# Mutating an antibody Fv against a bacterial DUF6794 protein

A phenylalanine, set beside a histidine in a short loop between helices, marked the site on the target, a bacterial DUF6794 domain-containing protein. An antibody Fv directed at this site was mutated by a script, each mutant being built on the best design so far, termed the template. All structures and changes in binding came from computation, and none was measured.

Target sequence: MGTDKPQNIEEAVSIVIDAMLSDQKEHLRQIREEDLINEHFGFSLWVRNLLGHWVPPTPEGEGYNPAHPDDISGEITEMIWRRLQNED

Starting Fv: VH: EVQLVQSGAEVKKPGDSLKISCKGSGYDFDESLIGWVRQKPGKGLEWMGIIITFDSDTRYSPSSLGQVSISVDKSISTAYLQWSSLKASDTAMYYCARGNFGQPTSPEEKYRIYWGQGTLVTVSS VL: QSVLTQPPSVSAAPGQKVTISCSGSNSNIGIAYVSWYQQLPETAPKLLIYENNKRLSGIPDRFSGSKSGTSATLGITGLQTGDEADYYCGTLDKKTRFSVFGTGTKVTVL

Co-folded model of the target and the binder:
Amino acid sequence: MGTDKPQNIEEAVSIVIDAMLSDQKEHLRQIREEDLINEHFGFSLWVRNLLGHWVPPTPEGEGYNPAHPDDISGEITEMIWRRLQNED
Amino acid sequence: EVQLVQSGAEVKKPGDSLKISCKGSGYDFDESLIGWVRQKPGKGLEWMGIIITFDSDTRYSPSSLGQVSISVDKSISTAYLQWSSLKASDTAMYYCARGNFGQPTSPEEKYRIYWGQGTLVTVSS
Amino acid sequence: QSVLTQPPSVSAAPGQKVTISCSGSNSNIGIAYVSWYQQLPETAPKLLIYENNKRLSGIPDRFSGSKSGTSATLGITGLQTGDEADYYCGTLDKKTRFSVFGTGTKVTVL
Repeated sequence: MGTDKPQNIEEAVSIVIDAMLSDQKEHLRQIREEDLINEHFGFSLWVRNLLGHWVPPTPEGEGYNPAHPDDISGEITEMIWRRLQNED
Repeated sequence: EVQLVQSGAEVKKPGDSLKISCKGSGYDFDESLIGWVRQKPGKGLEWMGIIITFDSDTRYSPSSLGQVSISVDKSISTAYLQWSSLKASDTAMYYCARGNFGQPTSPEEKYRIYWGQGTLVTVSS
Repeated sequence: QSVLTQPPSVSAAPGQKVTISCSGSNSNIGIAYVSWYQQLPETAPKLLIYENNKRLSGIPDRFSGSKSGTSATLGITGLQTGDEADYYCGTLDKKTRFSVFGTGTKVTVL
């Protein structure tokens, strides 16, 4: 991760998209929505590693953060996938 | 060529500590997912955990969490599986396995796994 | 806990066909790709089938895979003595966020 961590998931998505190569985008674009779960140890793992296992900030000041990096990277993967489906 | 070479067989007693190793070659160690698989005598295969070599992110199966420690030393391309206090039930063959971490060029490469030869650990009183 | 259940053993004569079932759930086989592994005696496992029904390069076409619902099947036709091994299905389990192997099936050539 560079100098600043994302403050929300939209920033995280932007960081990932900016780091993706054209081959990565084409790979992800070709996957069916119902098959994205199979990227858990593929693209989604790459996302987790790229972002340093980032999760959104702990909510409401509770000392416990319920977010899990695997779930967040899966959500980011789906959000990127959806954006790629809408690019023409 | 990709190779994973594991440390030799171990004979131990309950309560002993142990650290076994898996040295990789023929690939970019920093772009690897290294996993450990246990096979108890006469039983099936069981994933114990994985580690991402780049940043040492480590994930454990439910049955392994709190029971073992997985680590890497990137300077010598080596992954480790470690117990602080062995039990007789830890008697098993332990395999390391390397999976693709980076962006694969094909679906087949995404699922390709390279295996070490196995390390037999015998724990008996 | 997530379990992929396989029959403990199957057997047939050389040249015949065997099938190995792998029974799971909606948290694993029902949503994720299934792989199949062969473990010959005294050796590490090797991948045969990925993405439910695709053979790894170099695997003979007498090995085949399929998936329906929450179950998967490995078929071996033209059975040979060299096929005597333990066979495992494997997949991602969404509930544990981790990979799981099936219980294993020993194939015996009579």

Numbering is sequential along each chain. Binder residues are prefixed VH or VL, and unprefixed residues belong to the target.

## VH Q103F/VL I31G

VH Q103, in CDR-H3, lay against Q24, while VL I31, in CDR-L1, grazed E34, I37 and N38. With both mutated, the binder ended up with weaker predicted binding, and the template was kept. The mutant could not be placed reliably on the target, so no contacts explained the decline.

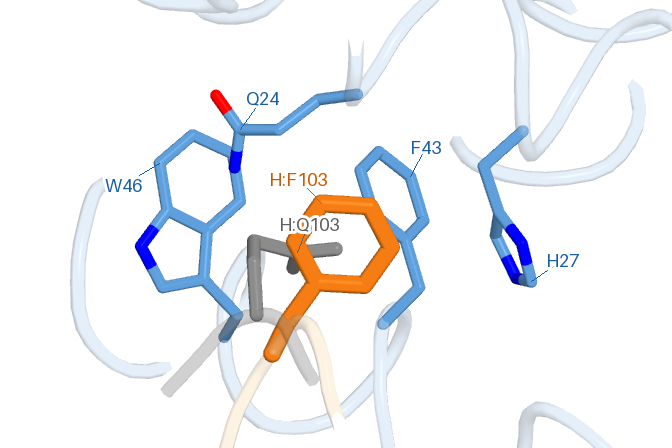
VH Q103F is shown with Q24, H27, F43 and W46, the old side chain in gray, the new in orange and target residues in blue. Dashes in these pictures mark polar contacts in a single prediction; a bond that most other predictions lack is treated as absent in the text.

## VL L92F

VL L92, in CDR-L3, rested on I37 and H40. The predicted affinity conferred by phenylalanine exceeded that of the template, and the mutation was carried forward. The ring kept both contacts and added F41, probably because a larger aromatic side chain covered this patch more fully. Elsewhere, VH P104 met H27, and VL R97 lost a backbone hydrogen bond with H40.

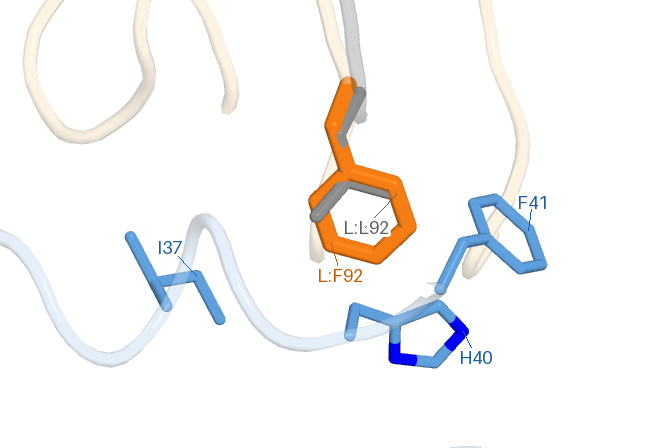
VL L92F is shown with target I37, H40 and F41.

## VL Y33M/R97I

VL Y33, in CDR-L1, lay against D35 and N38, with a hydrogen bond to the first and a backbone hydrogen bond with the second. VL R97, in CDR-L3, contacted H68 and D70 and formed a salt bridge with D71. The double mutant was expected to bind far less avidly than the template. No dependable complex emerged, but two nonpolar replacements presumably served these acidic partners poorly.

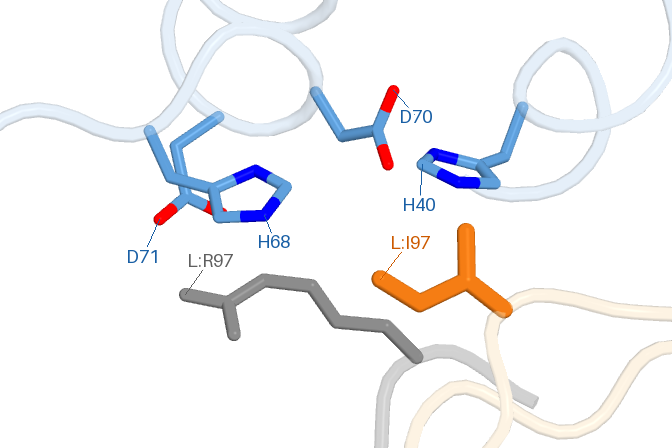
VL R97I is shown with target H40, H68, D70 and D71.

## VH K110V/VL F92L

VH K110, in CDR-H3, formed a salt bridge with E39 and a hydrogen bond to the N38 backbone, while VL F92 covered I37, H40 and F41. The predicted effect of the two mutations was weaker binding. Valine made no lasting contact, and leucine retained only F41. Reversing the earlier aromatic gain probably contributed, as may the loss of the charge pair.

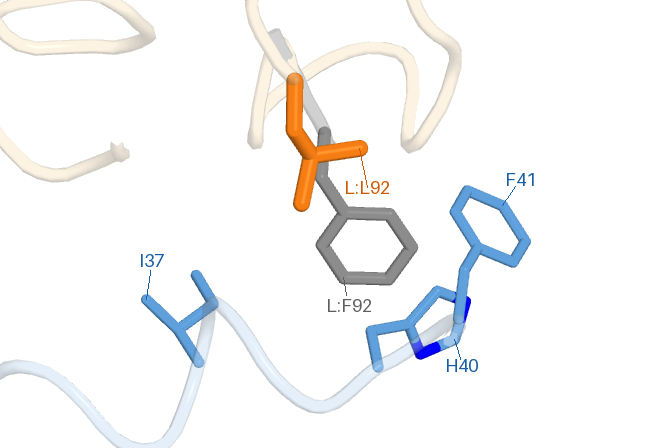
VL F92L is shown with target I37, H40 and F41.

## VL Y33R/R97S

Arginine replaced the VL Y33 ring at D35 and N38, and serine replaced VL R97 at H68, D70 and D71. In this mutant, modelled recognition of the target was far poorer, and its orientation was uncertain. Although arginine could in principle pair with D35, that evidently did not offset the removal of an aromatic ring and the D71 salt bridge.

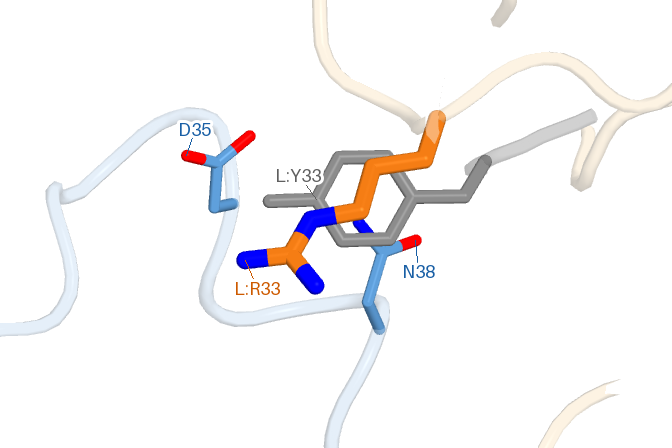
VL Y33R is shown with target D35 and N38.

## VH F101H/G102A

In CDR-H3, VH F101 leaned on L45, and VH G102 skimmed F41, G42 and W46. Carrying both mutations, the binder was predicted to bind much as before, and the template stood. Histidine only brushed F41 and G42, alanine remained marginal, and VH P104 left H27. The lost packing therefore seemed to contribute little in this background.

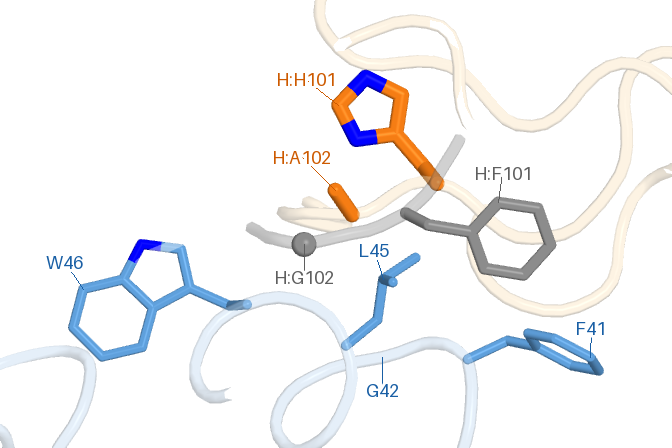
VH F101H/G102A is shown with target F41, G42, L45 and W46.

## VH K110L/VL A32H

Leucine replaced VH K110, the partner of E39 and the N38 backbone, and histidine replaced VL A32, a CDR-L1 residue at the edge of I37 and N38. Computed binding ended up far worse. No trustworthy arrangement was found; the missing charge, crowding by histidine, or both could have been responsible.

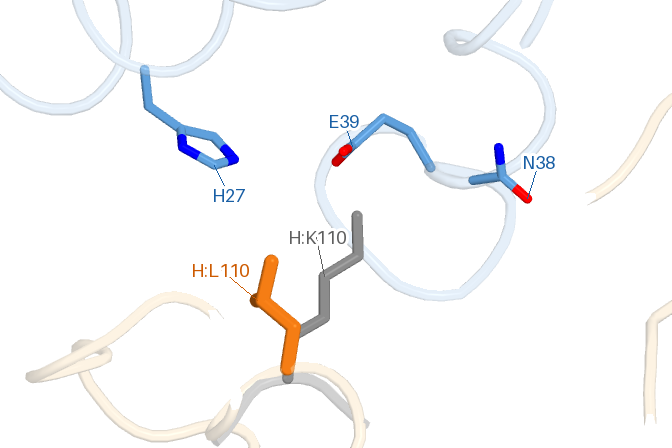
VH K110L, overlaid on the template's pose, is shown with target H27, N38 and E39.

## VH Y111D/VL I31G

VH Y111, in CDR-H3, scarcely reached N38, and VL I31 made only glancing contact with E34, I37 and N38. The mutant's predicted affinity trailed far behind the template's, and its position was unresolved. Such slight contacts did not explain the loss, although both side chains may have supported the shapes of their loops.

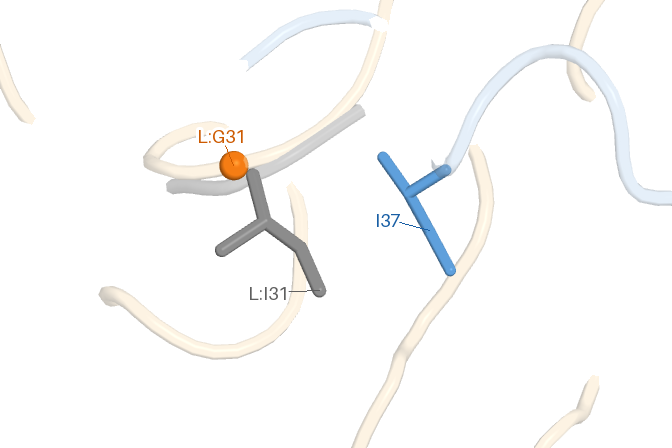
VL I31G, overlaid on the template's pose, is shown with target I37.

## VH K110R/VL R97D

Both original residues formed salt bridges, VH K110 with E39 and VL R97 with D71. The mutant was predicted to bind less avidly than the template. VH R110 kept the bonds to E39 and N38 and added one to H27, whereas VL D97 touched only H40. VL I31 also settled against I37, and VH P104 lost H27. Placing a carboxylate near D70 and D71 was the more plausible cost, though it was not tested alone.

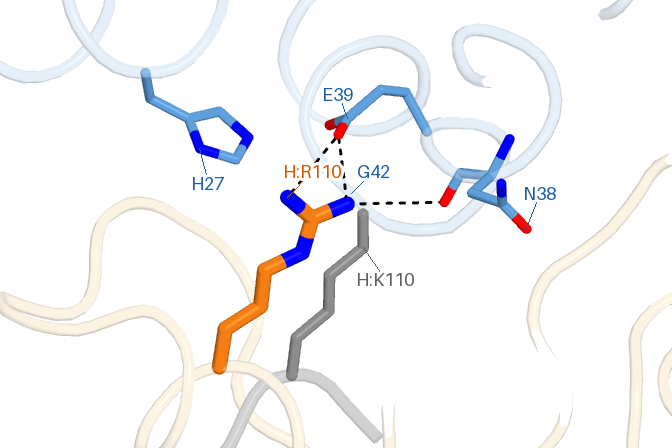
VH K110R is shown with target H27, N38, E39 and G42.

## VH R59K/Q103F

VH R59, in CDR-H2, formed a salt bridge with D70 but sat near the like charge of R48; VH Q103 by now only grazed W46. The predicted effect of the pair was much stronger binding, and this mutant became the template.

Lysine kept the salt bridge and lay against H40, F41 and R48, while phenylalanine met D23 and Q24. N49 lost contact with VH F54 but gained packing from VH I52 and hydrogen bonds from VH D55 and VH D57. Reduced repulsion and added burial may both have helped. VH Q103F had earlier accompanied a decline, suggesting that its context mattered.

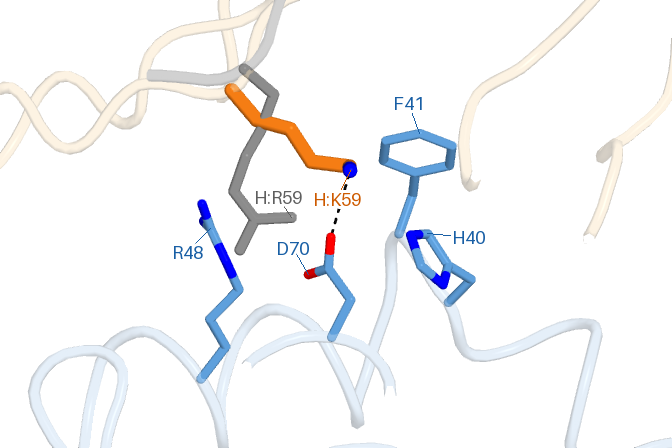
VH R59K is shown with target H40, F41, R48 and D70, the old binder overlaid on the new pose.

## VL I31W

VL I31 still lay at the fringe of E34, I37 and N38. With tryptophan there, predicted recognition was far poorer, and no reliable complex was obtained. This single mutation showed that a peripheral position could be restrictive, perhaps because isoleucine fitted a space in CDR-L1 that an indole overfilled and glycine left empty.

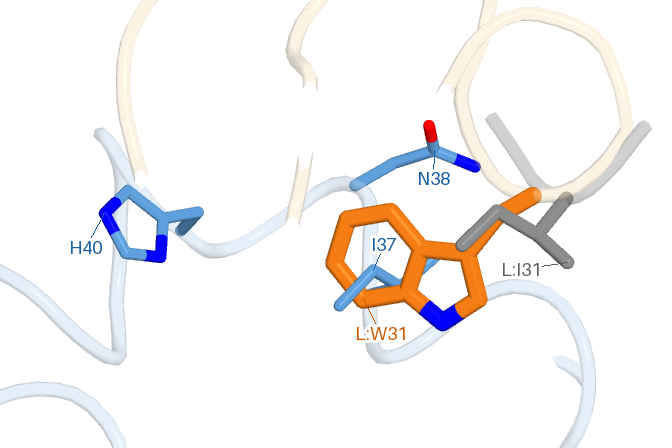
VL I31W, overlaid on the template's pose, is shown with target I37, N38 and H40.

## VH I52M/VL F92S

VH I52, in CDR-H2, contacted L45 and N49, and VL F92 covered I37, H40 and F41. So mutated, the binder was expected to engage the target far less readily. Its placement was uncertain, but serine could hardly have replaced the ring's hydrophobic surface, and flexible methionine may have added to the cost.

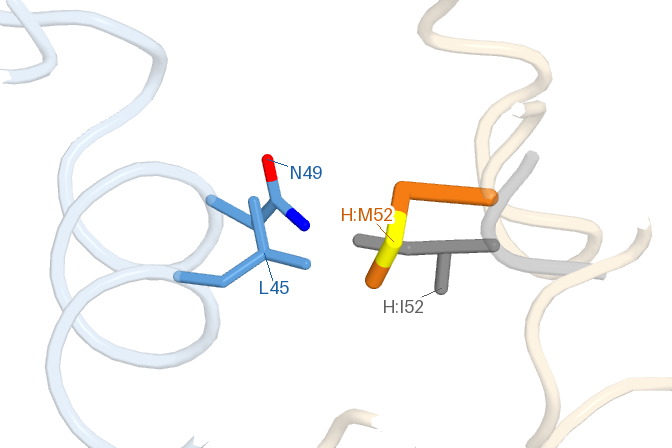
VH I52M is shown with target L45 and N49.

## VL R97H

VL R97 made a backbone hydrogen bond with H40, a hydrogen bond to H68 and a salt bridge with D71. With histidine, predicted binding ended up about the same, and arginine was retained. Histidine preserved both hydrogen bonds, formed another to D71 and nestled against H68, D70 and D71, while neighbouring contacts shifted. Hydrogen bonding and packing could apparently stand in for the salt bridge.

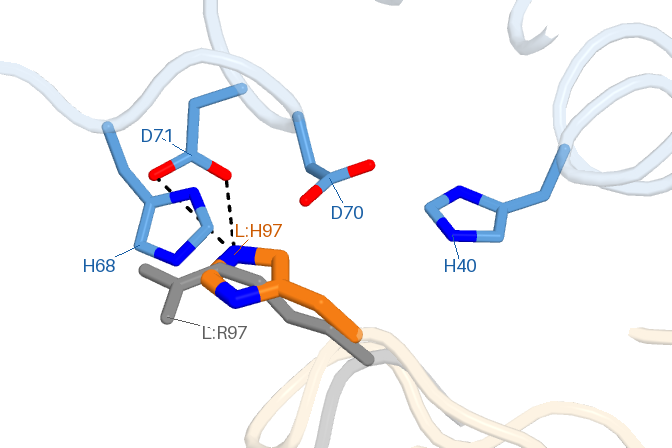
VL R97H is shown with target H40, H68, D70 and D71.

## VH D57N/K110D

VH D57, in CDR-H2, paired with R48 and hydrogen-bonded to N49 and H53, while VH K110 paired with E39. The mutant's computed affinity fell far short of the template's. Asparagine still bonded to H53 and touched N49, but both salt bridges disappeared, and VH D110 found no stable partner. Other contacts with L45 and N49 were also lost. Poorer charge complementarity was the likely cause, with each mutation's share unknown.

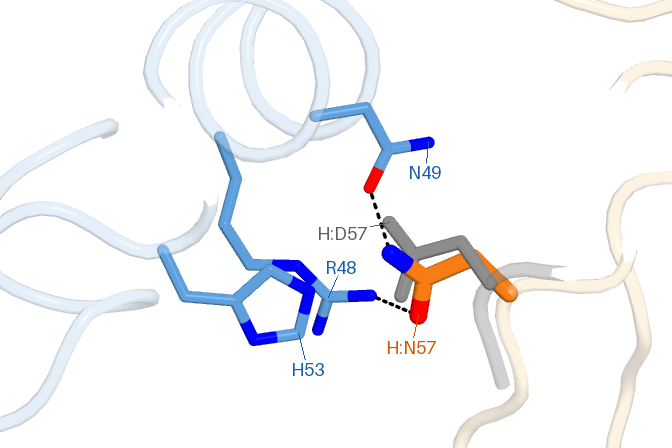
VH D57N is shown with target R48, N49 and H53.

## VH T105V/VL Y33W

VH T105, in CDR-H3, had no persistent target contact, whereas VL Y33 lay on D35 and N38. The mutant was predicted to bind more avidly and became the template. Tryptophan gave up the hydrogen bond to D35 but kept the packing and the backbone bond with N38. Valine stayed clear of the target, yet VH F103 exchanged D23 for L28 and I31 and gained a backbone hydrogen bond with Q24. Either the broader ring or a resettled CDR-H3 could have supplied the gain.

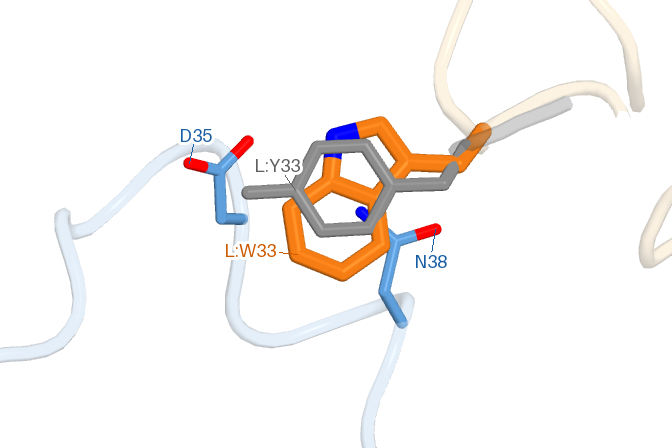
VL Y33W is shown with target D35 and N38.

## VH D55Q/VL F92L

VH D55, in CDR-H2, hydrogen-bonded to N49, and VL F92 now rested on I37 and H40. The expected effect of mutating both was weaker binding. The replacements kept those contacts, but VH D57 lost its bond to N49, VH F103 left target I31, and VH K59 lost H40 and brought its charge near R48. The cost thus appeared partly indirect, and agreed with the earlier preference for VL F92 over leucine.

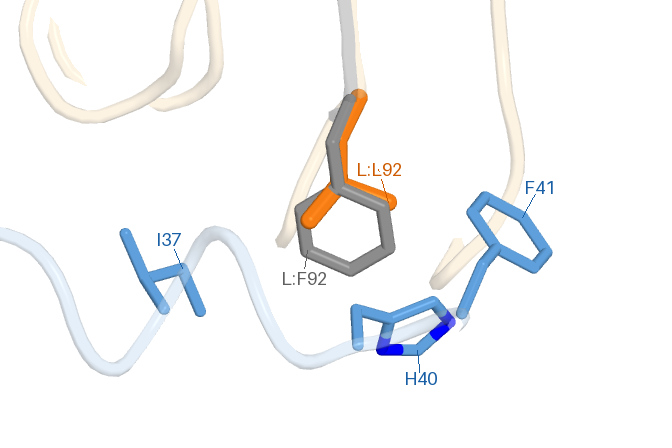
VL F92L is shown with target I37, H40 and F41.

## VH K59Y/VL F92W

VH K59 contacted H40, F41 and R48 and paired with D70, while VL F92 lay on I37 and H40. Modelled recognition by this mutant was far poorer. Tryptophan covered I37, H40 and F41, but tyrosine kept only F41. VH D57 lost its bonds to R48 and N49, and VH T58 its backbone bond with R48. Disruption of this polar network was the likelier explanation, although the bulkier tryptophan could have contributed.

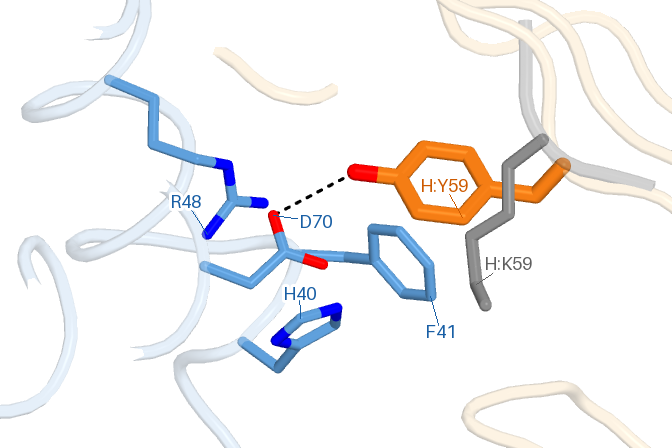
VH K59Y is shown with target H40, F41, R48 and D70, the old binder overlaid on the new pose.

## The resulting design and the target's preferences

The best design combined VH R59K/Q103F/T105V with VL Y33W/L92F and was predicted to bind far better than the starting Fv.

Final Fv: VH: EVQLVQSGAEVKKPGDSLKISCKGSGYDFDESLIGWVRQKPGKGLEWMGIIITFDSDTKYSPSSLGQVSISVDKSISTAYLQWSSLKASDTAMYYCARGNFGFPVSPEEKYRIYWGQGTLVTVSS VL: QSVLTQPPSVSAAPGQKVTISCSGSNSNIGIAWVSWYQQLPETAPKLLIYENNKRLSGIPDRFSGSKSGTSATLGITGLQTGDEADYYCGTFDKKTRFSVFGTGTKVTVL

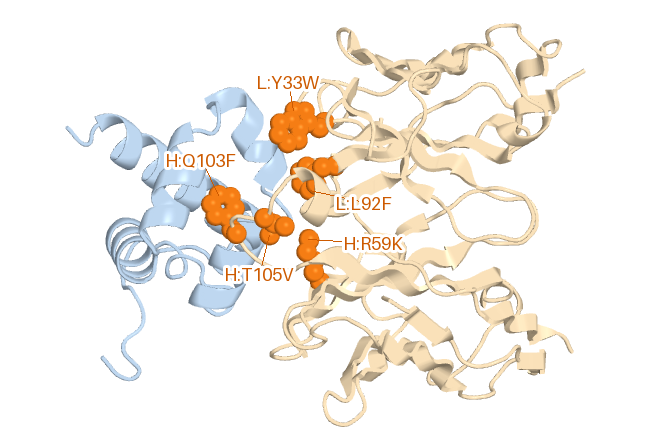
The final complex is shown with the target in pale blue, the binder in pale orange and side chains differing from the start as orange spheres.

The predictions favored hydrophobic cover over I37, H40, F41 and L45, supplied by VL F92, VL F98, VH I50 and VH I52. Phenylalanine at VL 92 was the only gain traced to a single mutation. The favored combinations also placed aromatic rings at VL 33, against D35 and N38, and at VH 103, which finally contacted Q24, H27, L28, I31, E39 and F43.

Around these contacts, the predictions favored complementary polar groups: lysine at VH 59 for D70, aspartates at VH 55 and VH 57 for the R48, N49 and H53 cluster, and arginine or histidine at VL 97 for H68 and D71. Lysine at VH 110 seemed worth keeping, although it was never changed alone and its E39 salt bridge was not among the final contacts.

The changes to avoid were those that removed or reversed these charges without replacing their bonds, shrank VL F92, removed the ring at VL 33, or put glycine or tryptophan at VL 31. Apart from VL I31W and leucine at VL 92, these warnings rested on predictions for paired mutations.